The target is the STAS-like domain-containing protein from Veillonella, possibly one domain of it.

Target sequence: MPLKQWRNEETVILDFSHAITATHSFLTALLADPIKILGLKSYKQIKIIGANETIRTIIDFVFDTYTN

Starting nanobody, the first template: QVQLVESGGGLVQTGGSLRLSCAASGRTSSVKRYGWFRQAPGKEREFVSSISVRFGFPFYANSVKGRFTISRDNAKNTVYLQMNSLKAEDTAVYYCAALVKPTLNPRDPSSYDYWGQGTQVTVSS

Predicted complex (target, then binder):
């Protein structure tokens, strides 16, 4: 996702409906900069749909790690 | 220093419903995840359900999927477990738990830092 969209405060939908797996490193690379820029607001501007339990576990881990 | 107090347990017939509550107090802003676990006599404590604080993702043990619903009221720092279609096998002491660090193992009781005293659920035929 382009960083410009995150700064414009639009809600971004990340659709994992067709994803069986995603690595920790991939999700970190996808989400780290938006999380650092948006901070606590990142969970409000990022909507996760269709994620299976494995992907949800990693997403929570990444966000909890970066959004102190 | 997070304190957890469960309530809502009791005696109910098979097919009935109960709603458990877990009131959290203390340094609740540090909590990353809340979980429900249960322990029947002579058995190990087992995972029932959890909910993440950031995204509100629910997680369920296979044995309760479709019957139990976890939810959280952020304003009240309270976690709920709605238990429907109760079976004798659901008889146990139910514990609320909280963890304050990132985890890749949300089903593992060893990931949880704080525990409530438990509330008894008894399902009779």
């Amino acid at each position: 996702m382009p960083l410009k969209q995150w700064r414009n405060e639009e809600t971004v939908i990340l659709d994992f409906s067709h994803a069986i797996t995603a690595t920790h490193s991939f999700l970190t690379a996808l989400l780290a900069d938006p999380i650092k820029i948006l901070g606590l607001k990142s969970y409000k501007q990022i909507k996760i749909i269709g994620a299976n339990e494995t992907i949800r576990t990693i997403i929570d881990f990444v966000f909890d790690t970066y959004t102190n | 220093q997070v304190q957890l107090v469960e309530s809502g347990g009791g005696l109910v017939q098979t097919g009935g419903s109960l709603r458990l509550s877990c009131a959290a107090s203390g340094r609740t802003s540090s909590v990353k995840r809340y979980g429900w676990f249960r322990q029947a006599p002579g058995k190990e404590r087992e995972f029932v359900s959890s909910i993440s604080v950031r995204f509100g993702f629910p997680f369920y043990a296979n044995s309760v999927k479709g019957r139990f619903t976890i939810s959280r009221d952020n304003a009240k720092n309270t976690v709920y477990l709605q238990m429907n279609s109760l079976k004798a096998e659901d008889t146990a002491v139910y514990y609320c738990a909280a963890l304050v660090k990132p985890t890749l193992n949300p089903r593992d009781p060893s990931s949880y830092d704080y525990w409530g005293q438990g509330t008894q659920v008894t399902v009779s035929s």

Every structure and every binding outcome below is a computed estimate, and only experiments could confirm it.

Q: Residues are numbered by simply counting along each chain shown. Phe59 sits in CDR2 of the binder, where its ring rests against the target's Glu53, Arg56 and Thr57. The first variant carries a single mutation, F59N, which trades a large aromatic for a small polar side chain. What happens?

A: Predicted binding is unchanged, and the template stays as it was. Asn59 keeps only the contact with Glu53, while Arg56 and Thr57 are left uncovered. The likely reading is that the aromatic surface of Phe59 adds little here, since a much smaller polar residue does as well by the prediction.

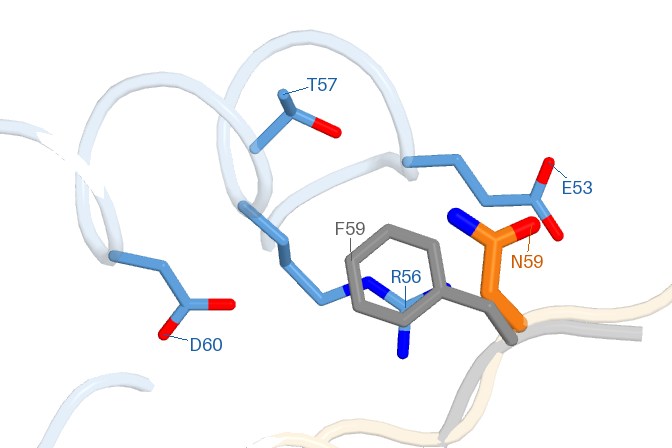
F59N beside the target's Glu53, Arg56, Thr57 and Asp60, with the old side chain in gray, the new one in orange and the target's residues in blue. Dashes in these pictures mark polar contacts in a single prediction; the text goes by what most predictions agree on, which may be fewer bonds.

Q: Two other CDR2 aromatics now change together in the same template: F55W and F57Y. Phe55 covers the target's Tyr43, Ile48, Ile59 and Phe63, and Phe57 lies on Ile48, Arg56, Ile59 and Asp60. Does a larger ring at one position and a hydroxylated ring at the other make a difference?

A: The pair is predicted to be neutral, so neither mutation is kept. Trp55 holds on to Tyr43 and Phe63, and Tyr57 touches only Arg56. Nearby, Ser52 loses its hydrogen bond to Asp60, the backbone of Pro58 loses its own to Arg56, and Phe59 leaves Thr57. So many lost contacts might suggest a penalty, and the contacts do not explain why none appears. Possibly the aromatic character kept at both positions makes up for them.

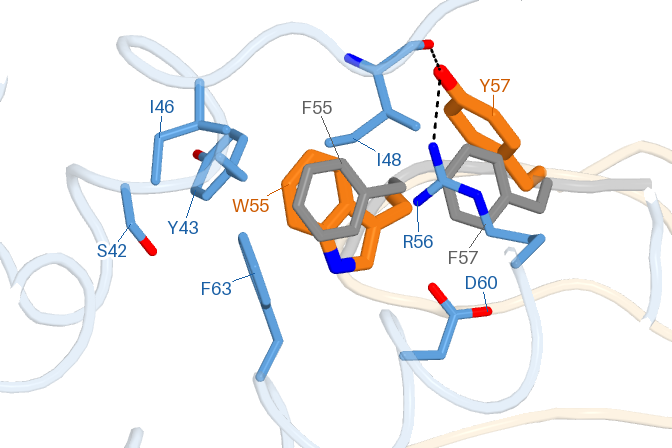
F55W and F57Y with the target's Ser42, Tyr43, Ile46, Ile48, Arg56, Asp60 and Phe63.

Q: The next variant joins K32H in CDR1 to F59R in CDR2. In the template, Lys32 lies against the target's Asp64, and Phe59 against Glu53, Arg56 and Thr57. Both new residues can form polar contacts with an acidic surface. Do they help?

A: This variant is inferior by the score, and the template stands. On paper the new contacts look rich: His32 hydrogen-bonds to Asp64, while Arg59 forms a salt bridge with Glu53 and hydrogen bonds to that residue's backbone and to Thr57. One possible cost is charge, because Arg59 arrives in a spot next to the target's own Arg56. With two mutations made at once, the blame cannot be assigned.

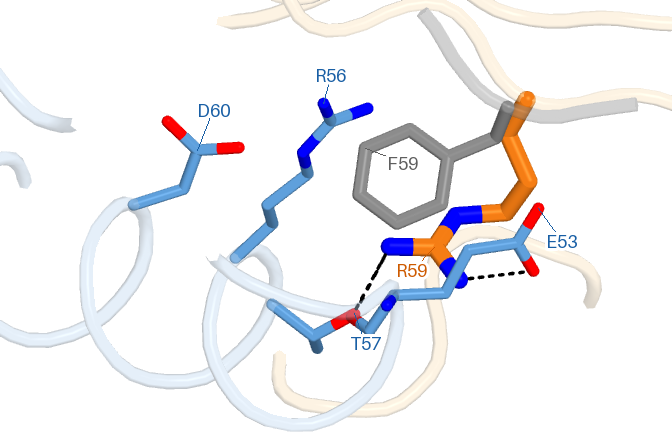
F59R with the target's Glu53, Arg56, Thr57 and Asp60.

Q: Now F57K in CDR2 is paired with P102N in CDR3. Phe57 covers the target's Ile48, Arg56, Ile59 and Asp60, and Pro102 touches Phe61, Asp64 and Thr65. What follows when both nonpolar side chains become polar?

A: The variant ranks much lower and is dropped. The model no longer places the binder on the target with any certainty, so there are no new contacts to interpret. A plausible reason is that a charged lysine is a poor replacement for a ring resting on Ile48 and Ile59, though the part played by P102N cannot be separated out.

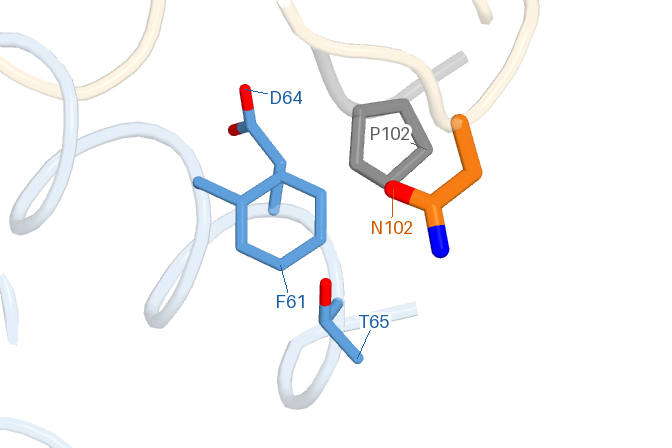
P102N, laid onto the earlier design's pose, with the target's Phe61, Asp64 and Thr65.

Q: Leu104 in CDR3 rests on the target's Ile58 and Phe61, a nonpolar pair. The mutation L104R, made alone, puts a long, positively charged side chain there. How does the template's rival fare?

A: Predicted affinity barely moves, and the template is retained. Arg104 gives up Ile58, stays on Phe61 and reaches His24. Arginine has a long carbon chain beneath its charged end, which may be enough to preserve some nonpolar contact with Phe61.

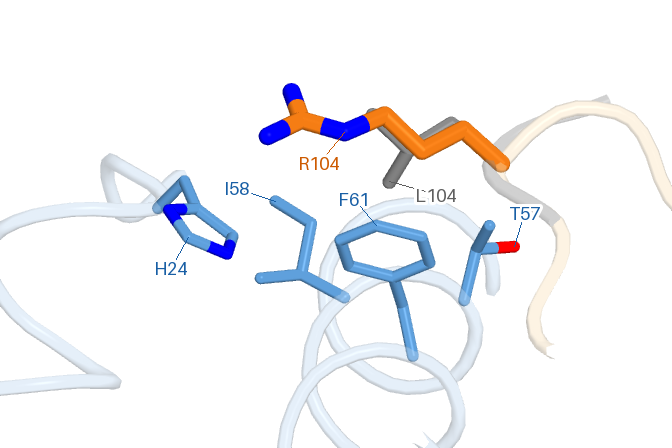
L104R with the target's His24, Thr57, Ile58 and Phe61.

Q: Two CDR2 neighbors change next, R54L and F55H. Arg54 leans on the target's Tyr43, while Phe55 covers Tyr43, Ile48, Ile59 and Phe63. One position becomes greasier and the other more polar. What is the net effect?

A: There is essentially none: the variant ranks level with the template, which remains in place. Leu54 meets Tyr43 and Phe63, while His55 keeps Phe63 and hydrogen-bonds to Asp60. It may be that nonpolar contact gained at one position offsets what is lost at the other, but the pair was not taken apart.

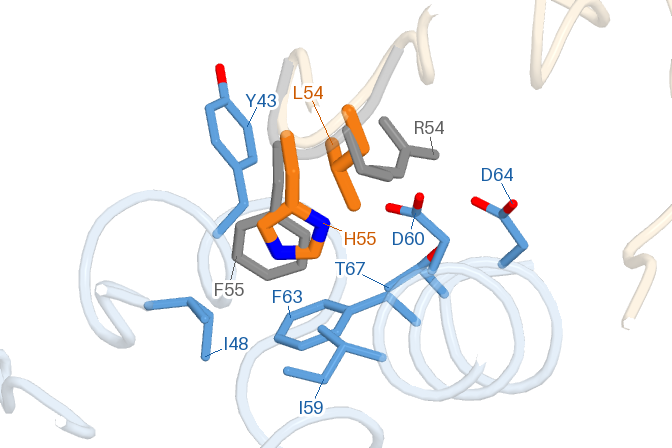
R54L and F55H with the target's Tyr43, Ile48, Ile59, Asp60, Phe63, Asp64 and Thr67.

Q: The same template now receives F55Y and F59Q. Phe55 still covers Tyr43, Ile48, Ile59 and Phe63 of the target, and Phe59 still touches Glu53, Arg56 and Thr57. Can a hydroxyl on one ring and an amide in place of the other be accommodated?

A: Predicted binding is reduced, so both mutations are set aside. Tyr55 retains Tyr43 and Phe63 but not the two isoleucines, and Gln59 hydrogen-bonds to Thr57. Elsewhere, the binder's Lys65 gains a salt bridge with Glu53. The contacts do not account for the loss: Trp55 kept the same two partners at no predicted cost, and so did Asn59 with fewer contacts than Phe59.

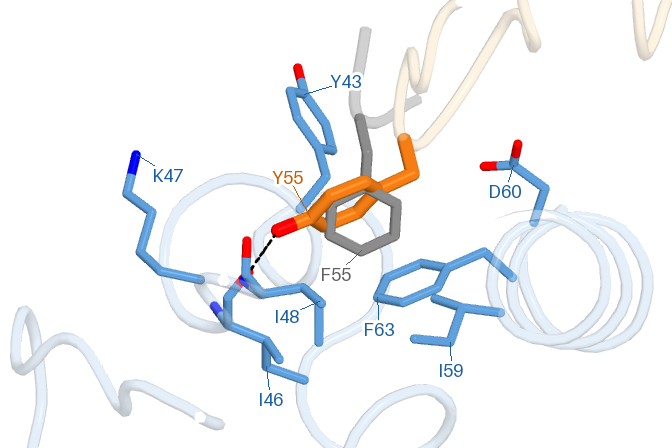
F55Y with the target's Tyr43, Ile46, Lys47, Ile48, Ile59, Asp60 and Phe63.

Q: Arg54, the CDR2 residue leaning on the target's Tyr43, is mutated alone in this variant, R54G. The template is still the starting nanobody. What does it mean to remove the side chain altogether?

A: The variant is superior by the score and becomes the new template, so Gly54 is carried forward. Gly54 makes only marginal contact with Tyr43 and Phe63, while neighboring Phe55 picks up Ile46. Glycine's small size may give Phe55 more room on the nonpolar surface, and the bulky charge of arginine seems not to be needed.

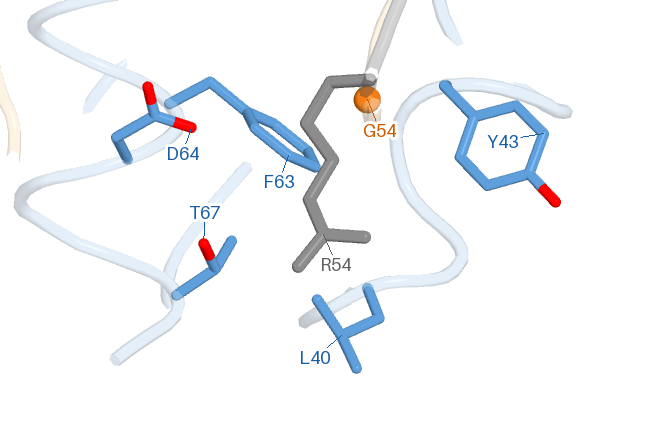
R54G with the target's Leu40, Tyr43, Phe63, Asp64 and Thr67.

Q: With Gly54 in the template, attention shifts to Ser52, also in CDR2. It lies against the target's Asp60 and hydrogen-bonds to it. The mutation S52R offers a positive charge to an acidic neighborhood. Is that a good trade?

A: It is predicted to be strongly deleterious, and the template keeps Ser52. Arg52 does form salt bridges with both Asp60 and Asp64, and it also touches Phe63. Yet Phe55 loses Ile46, Ile48 and Ile59. The likely reason is size: a long side chain where a small one sat appears to cost the neighboring ring its nonpolar contacts.

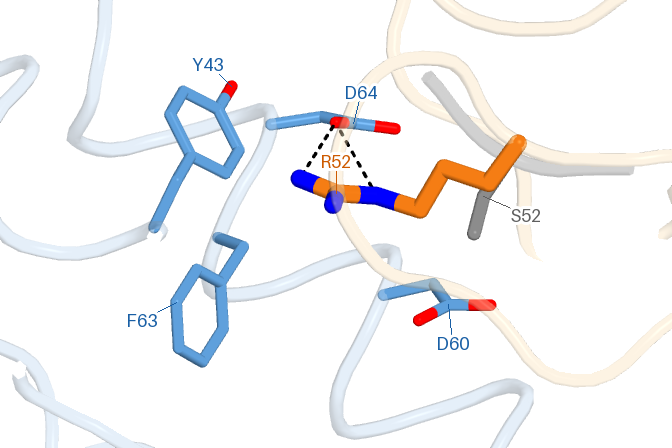
S52R with the target's Tyr43, Asp60, Phe63 and Asp64.

Q: Pro102 in CDR3 touches the target's Phe61, Asp64 and Thr65. The single mutation P102A trims it to a methyl group. How much does the template depend on the proline?

A: Not much, it seems, for predicted binding is unchanged and the template stays put. Ala102 still meets Phe61 and Asp64 and lets go of Thr65. A small nonpolar side chain probably covers enough of this spot.

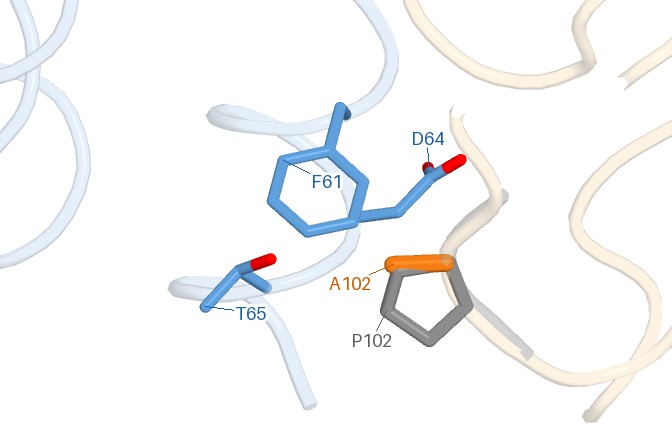
P102A with the target's Phe61, Asp64 and Thr65.

Q: The next variant changes CDR1 and CDR2 at once, with R33Y and P58T. Arg33 forms a salt bridge with the target's Asp60, and Pro58 contributes a backbone hydrogen bond to Arg56. What becomes of the template when the charge at 33 gives way to an aromatic hydroxyl?

A: Predicted affinity increases, and Tyr33 and Thr58 join Gly54 in the new template. Tyr33 hydrogen-bonds to Asp60 and also rests against it, while the backbone of Thr58 keeps the bond to Arg56. Pro102 gains Asn68, though Phe55 loses Ile46 and Phe59 loses Thr57. Tyrosine may suit Asp60 because it combines polarity with a broad ring, but P58T could share the credit.

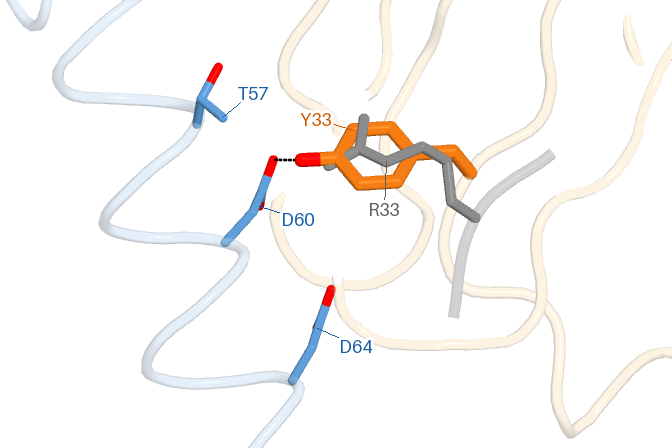
R33Y with the target's Thr57, Asp60 and Asp64.

Q: Suppose the updated template takes on two arginines, G54R in CDR2 and P106R in CDR3. Gly54 only grazes the target's Tyr43, and Pro106 rests on Thr57. The target offers acidic residues near both. Where does this variant rank?

A: It ranks far lower, and the template is unaltered. Arg54 covers Tyr43 and Phe63, pairs with Asp64 and hydrogen-bonds to Thr67. Arg106 forms a salt bridge with Glu53 and a hydrogen bond to Thr57, and Leu104 gains Thr57. The backbone bond from Tyr60 to Glu53 disappears. That single loss hardly explains such a large drop, and the two arginines were not tested apart.

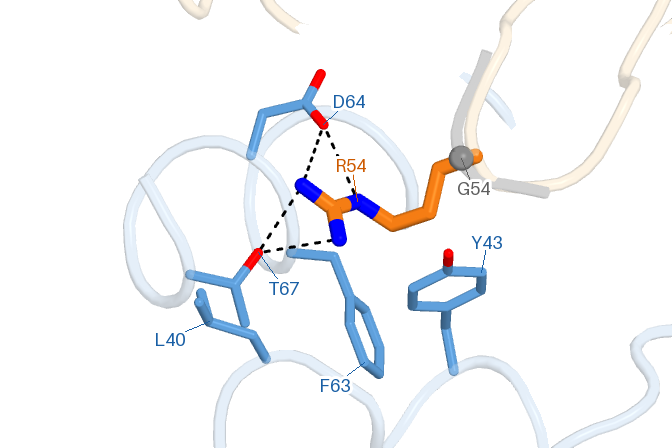
G54R with the target's Leu40, Tyr43, Phe63, Asp64 and Thr67.

Q: Ser52 is mutated again, this time alone as S52F in the template with Tyr33, Gly54 and Thr58. The serine hydrogen-bonds to the target's Asp60. Could a large aromatic ring make better use of the space?

A: The prediction is a large loss, so Ser52 remains. Phe52 lies against Asp60, Phe63 and Asp64. Lys65 gains a salt bridge with Glu53, while Pro102 loses Thr65 and Asn68. A likely reason is polarity: phenylalanine's side chain cannot hydrogen-bond to Asp60, and it sets a greasy ring beside two acids.

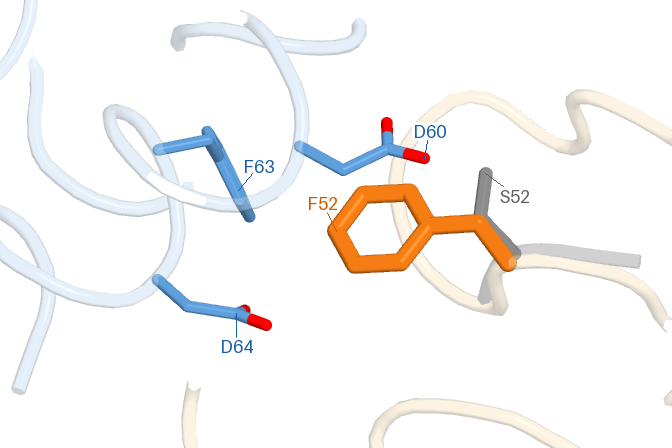
S52F with the target's Asp60, Phe63 and Asp64.

Q: Here K32I in CDR1 comes with F59Y in CDR2. In the current template, Lys32 touches the target's Asp64 and Asn68 and hydrogen-bonds to the latter, while Phe59 rests on Glu53 and Arg56. What do a branched nonpolar residue and an added hydroxyl do?

A: Together they are predicted to be highly deleterious, and neither is adopted. Ile32 keeps Asp64 only, and Tyr59 keeps Glu53 only. Phe55 gains Ile35, Ser42 and Ile46, but Tyr60 loses its backbone bond to Glu53, and Pro102 loses Asp64 and Thr65. Gains and losses are mixed, and they do not show which mutation does the harm.

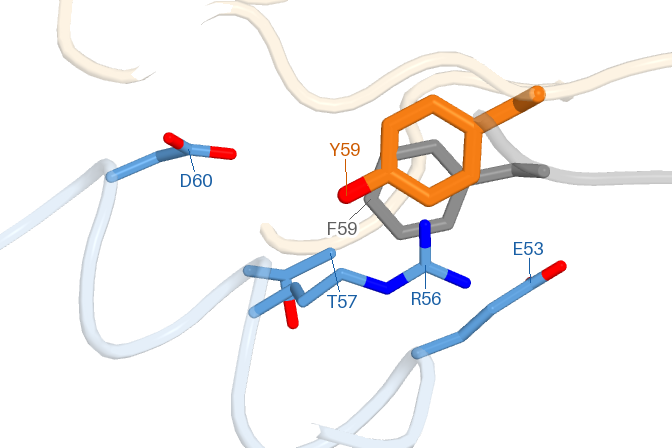
F59Y with the target's Glu53, Arg56, Thr57 and Asp60.

Q: Another pair goes into the same template: K32L and F55L. Lys32 makes its contacts with Asp64 and Asn68 of the target, and Phe55 covers Tyr43, Ile48, Ile59 and Phe63. Can leucine serve at both positions?

A: This variant ranks higher, and it becomes the template, now with Leu32, Tyr33, Gly54, Leu55 and Thr58. Leu32 rests on Asp64, and Leu55 on Tyr43 and Phe63. Pro102 loses Asn68. The contacts are fewer than before, so they do not explain the gain. At position 55, leucine at least remains nonpolar against Tyr43 and Phe63, but the pair leaves open which change matters.

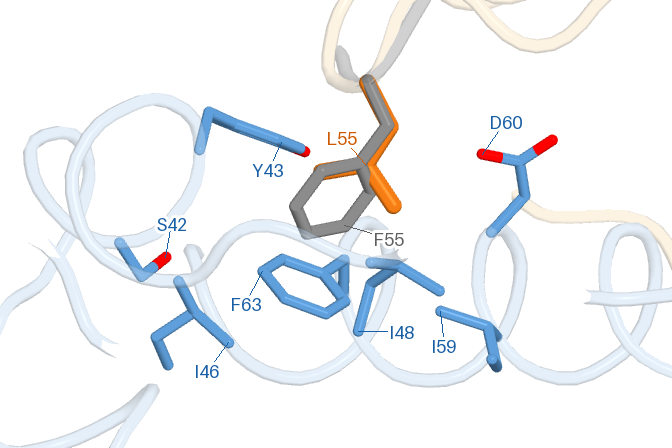
F55L with the target's Ser42, Tyr43, Ile46, Ile48, Ile59, Asp60 and Phe63.

Q: Both leucines that meet the target from CDR1 and CDR3 are altered next, through L32D and L104I. Leu32 rests on Asp64, and Leu104 on Ile58 and Phe61. One mutation introduces a negative charge, while the other only reshapes a nonpolar side chain. What is the result?

A: Predicted affinity decreases sharply, and the template holds. The computed complex is too uncertain to yield contacts. Charge offers a probable reason, since Asp32 would sit near the target's Asp64 and like charges repel. L104I looks milder, but it was not tested alone.

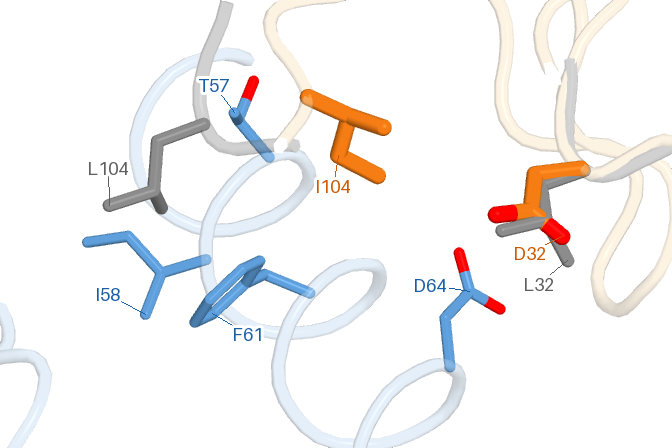
L32D and L104I, laid onto the earlier design's pose, with the target's Thr57, Ile58, Phe61 and Asp64.

Q: What if Ser52 loses only its hydroxyl? The mutation S52A, made alone, keeps the side chain small but takes away the group that hydrogen-bonds to the target's Asp60.

A: The variant is inferior by a wide margin, and Ser52 stays in the template. Ala52 touches Thr57 instead, and Phe57 loses Ile59. Because so little else about the residue changes, the missing hydrogen bond is the likeliest reason.

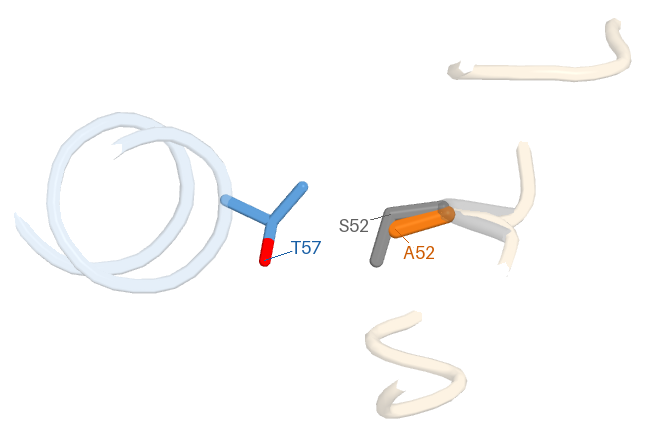
S52A with the target's Thr57, the old binder being laid onto the new pose.

Q: One more pair in CDR2 combines S52H with F57V. Ser52 supplies the hydrogen bond to Asp60, and Phe57 covers the target's Ile48, Arg56, Ile59 and Asp60. Histidine can hydrogen-bond and valine is nonpolar, so is the chemistry preserved?

A: Not according to the prediction, which puts this variant far below the template. The model finds no dependable placement, and no contacts can be read. Size may matter at both positions, with histidine bulkier than serine and valine covering less than phenylalanine, but the two effects are not separated.

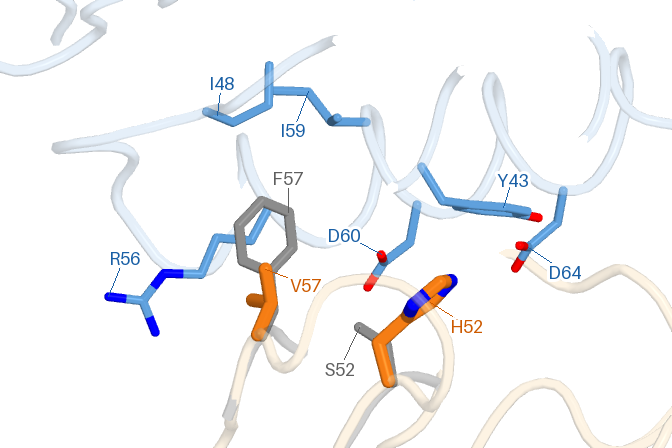
S52H and F57V, laid onto the earlier design's pose, with the target's Tyr43, Ile48, Arg56, Ile59, Asp60 and Asp64.

The overall best is therefore the template with K32L, R33Y, R54G, F55L and P58T, which is predicted to be far superior to the starting nanobody.

Best design: QVQLVESGGGLVQTGGSLRLSCAASGRTSSVLYYGWFRQAPGKEREFVSSISVGLGFTFYANSVKGRFTISRDNAKNTVYLQMNSLKAEDTAVYYCAALVKPTLNPRDPSSYDYWGQGTQVTVSS

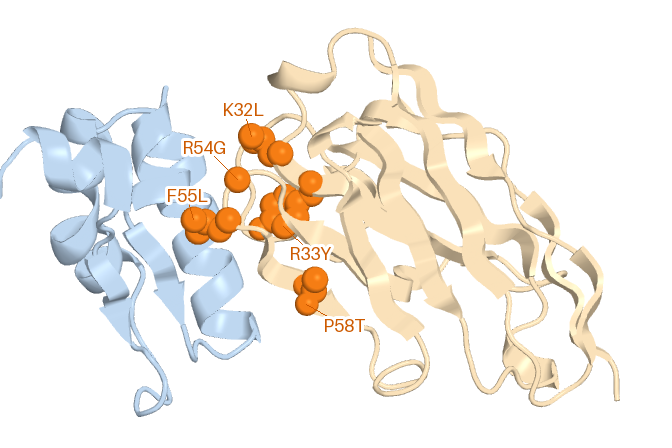
The whole final complex, with the target in pale blue, the binder in pale orange and the side chains that differ from the start as orange spheres.

Q: What, then, does this target want from a binder?

A: The predictions favor a small hydroxyl at position 52, close to Asp60. Arginine, phenylalanine and alanine each fail there alone, and histidine fails in a pair. One doubt remains: the F55W and F57Y pair lost the Ser52 hydrogen bond at no predicted cost. Beside it, Tyr33 suits Asp60, though it arrived together with P58T.

Around Tyr43 and Phe63, a nonpolar residue at 55 is favored. Leucine belongs to the best design, and phenylalanine served before it. Glycine is preferred at 54, where arginine ranks lower. At 57, a broad aromatic over Ile48, Arg56 and Ile59 looks valuable, since lysine and valine both appear in pairs that fail badly.

Position 32 accepts leucine beside Asp64, whereas a negative charge there is best avoided. In CDR3, small nonpolar residues suit 102 near Phe61, and 104 tolerates leucine or arginine. Position 59 accepts asparagine, while arginine, glutamine and tyrosine appear only in losing pairs. Pro106 on Thr57, the Arg107 salt bridge with Glu53, and the backbone hydrogen bonds from 58 and 60 complete the interface, though Arg107 and Tyr60 were never mutated.

The broadest caution concerns charge. This surface has several acids, yet extra arginines at 52, 54 and 59 formed salt bridges in variants that ranked lower, two of them in pairs. The predictions favor fit and nonpolar cover over added charge.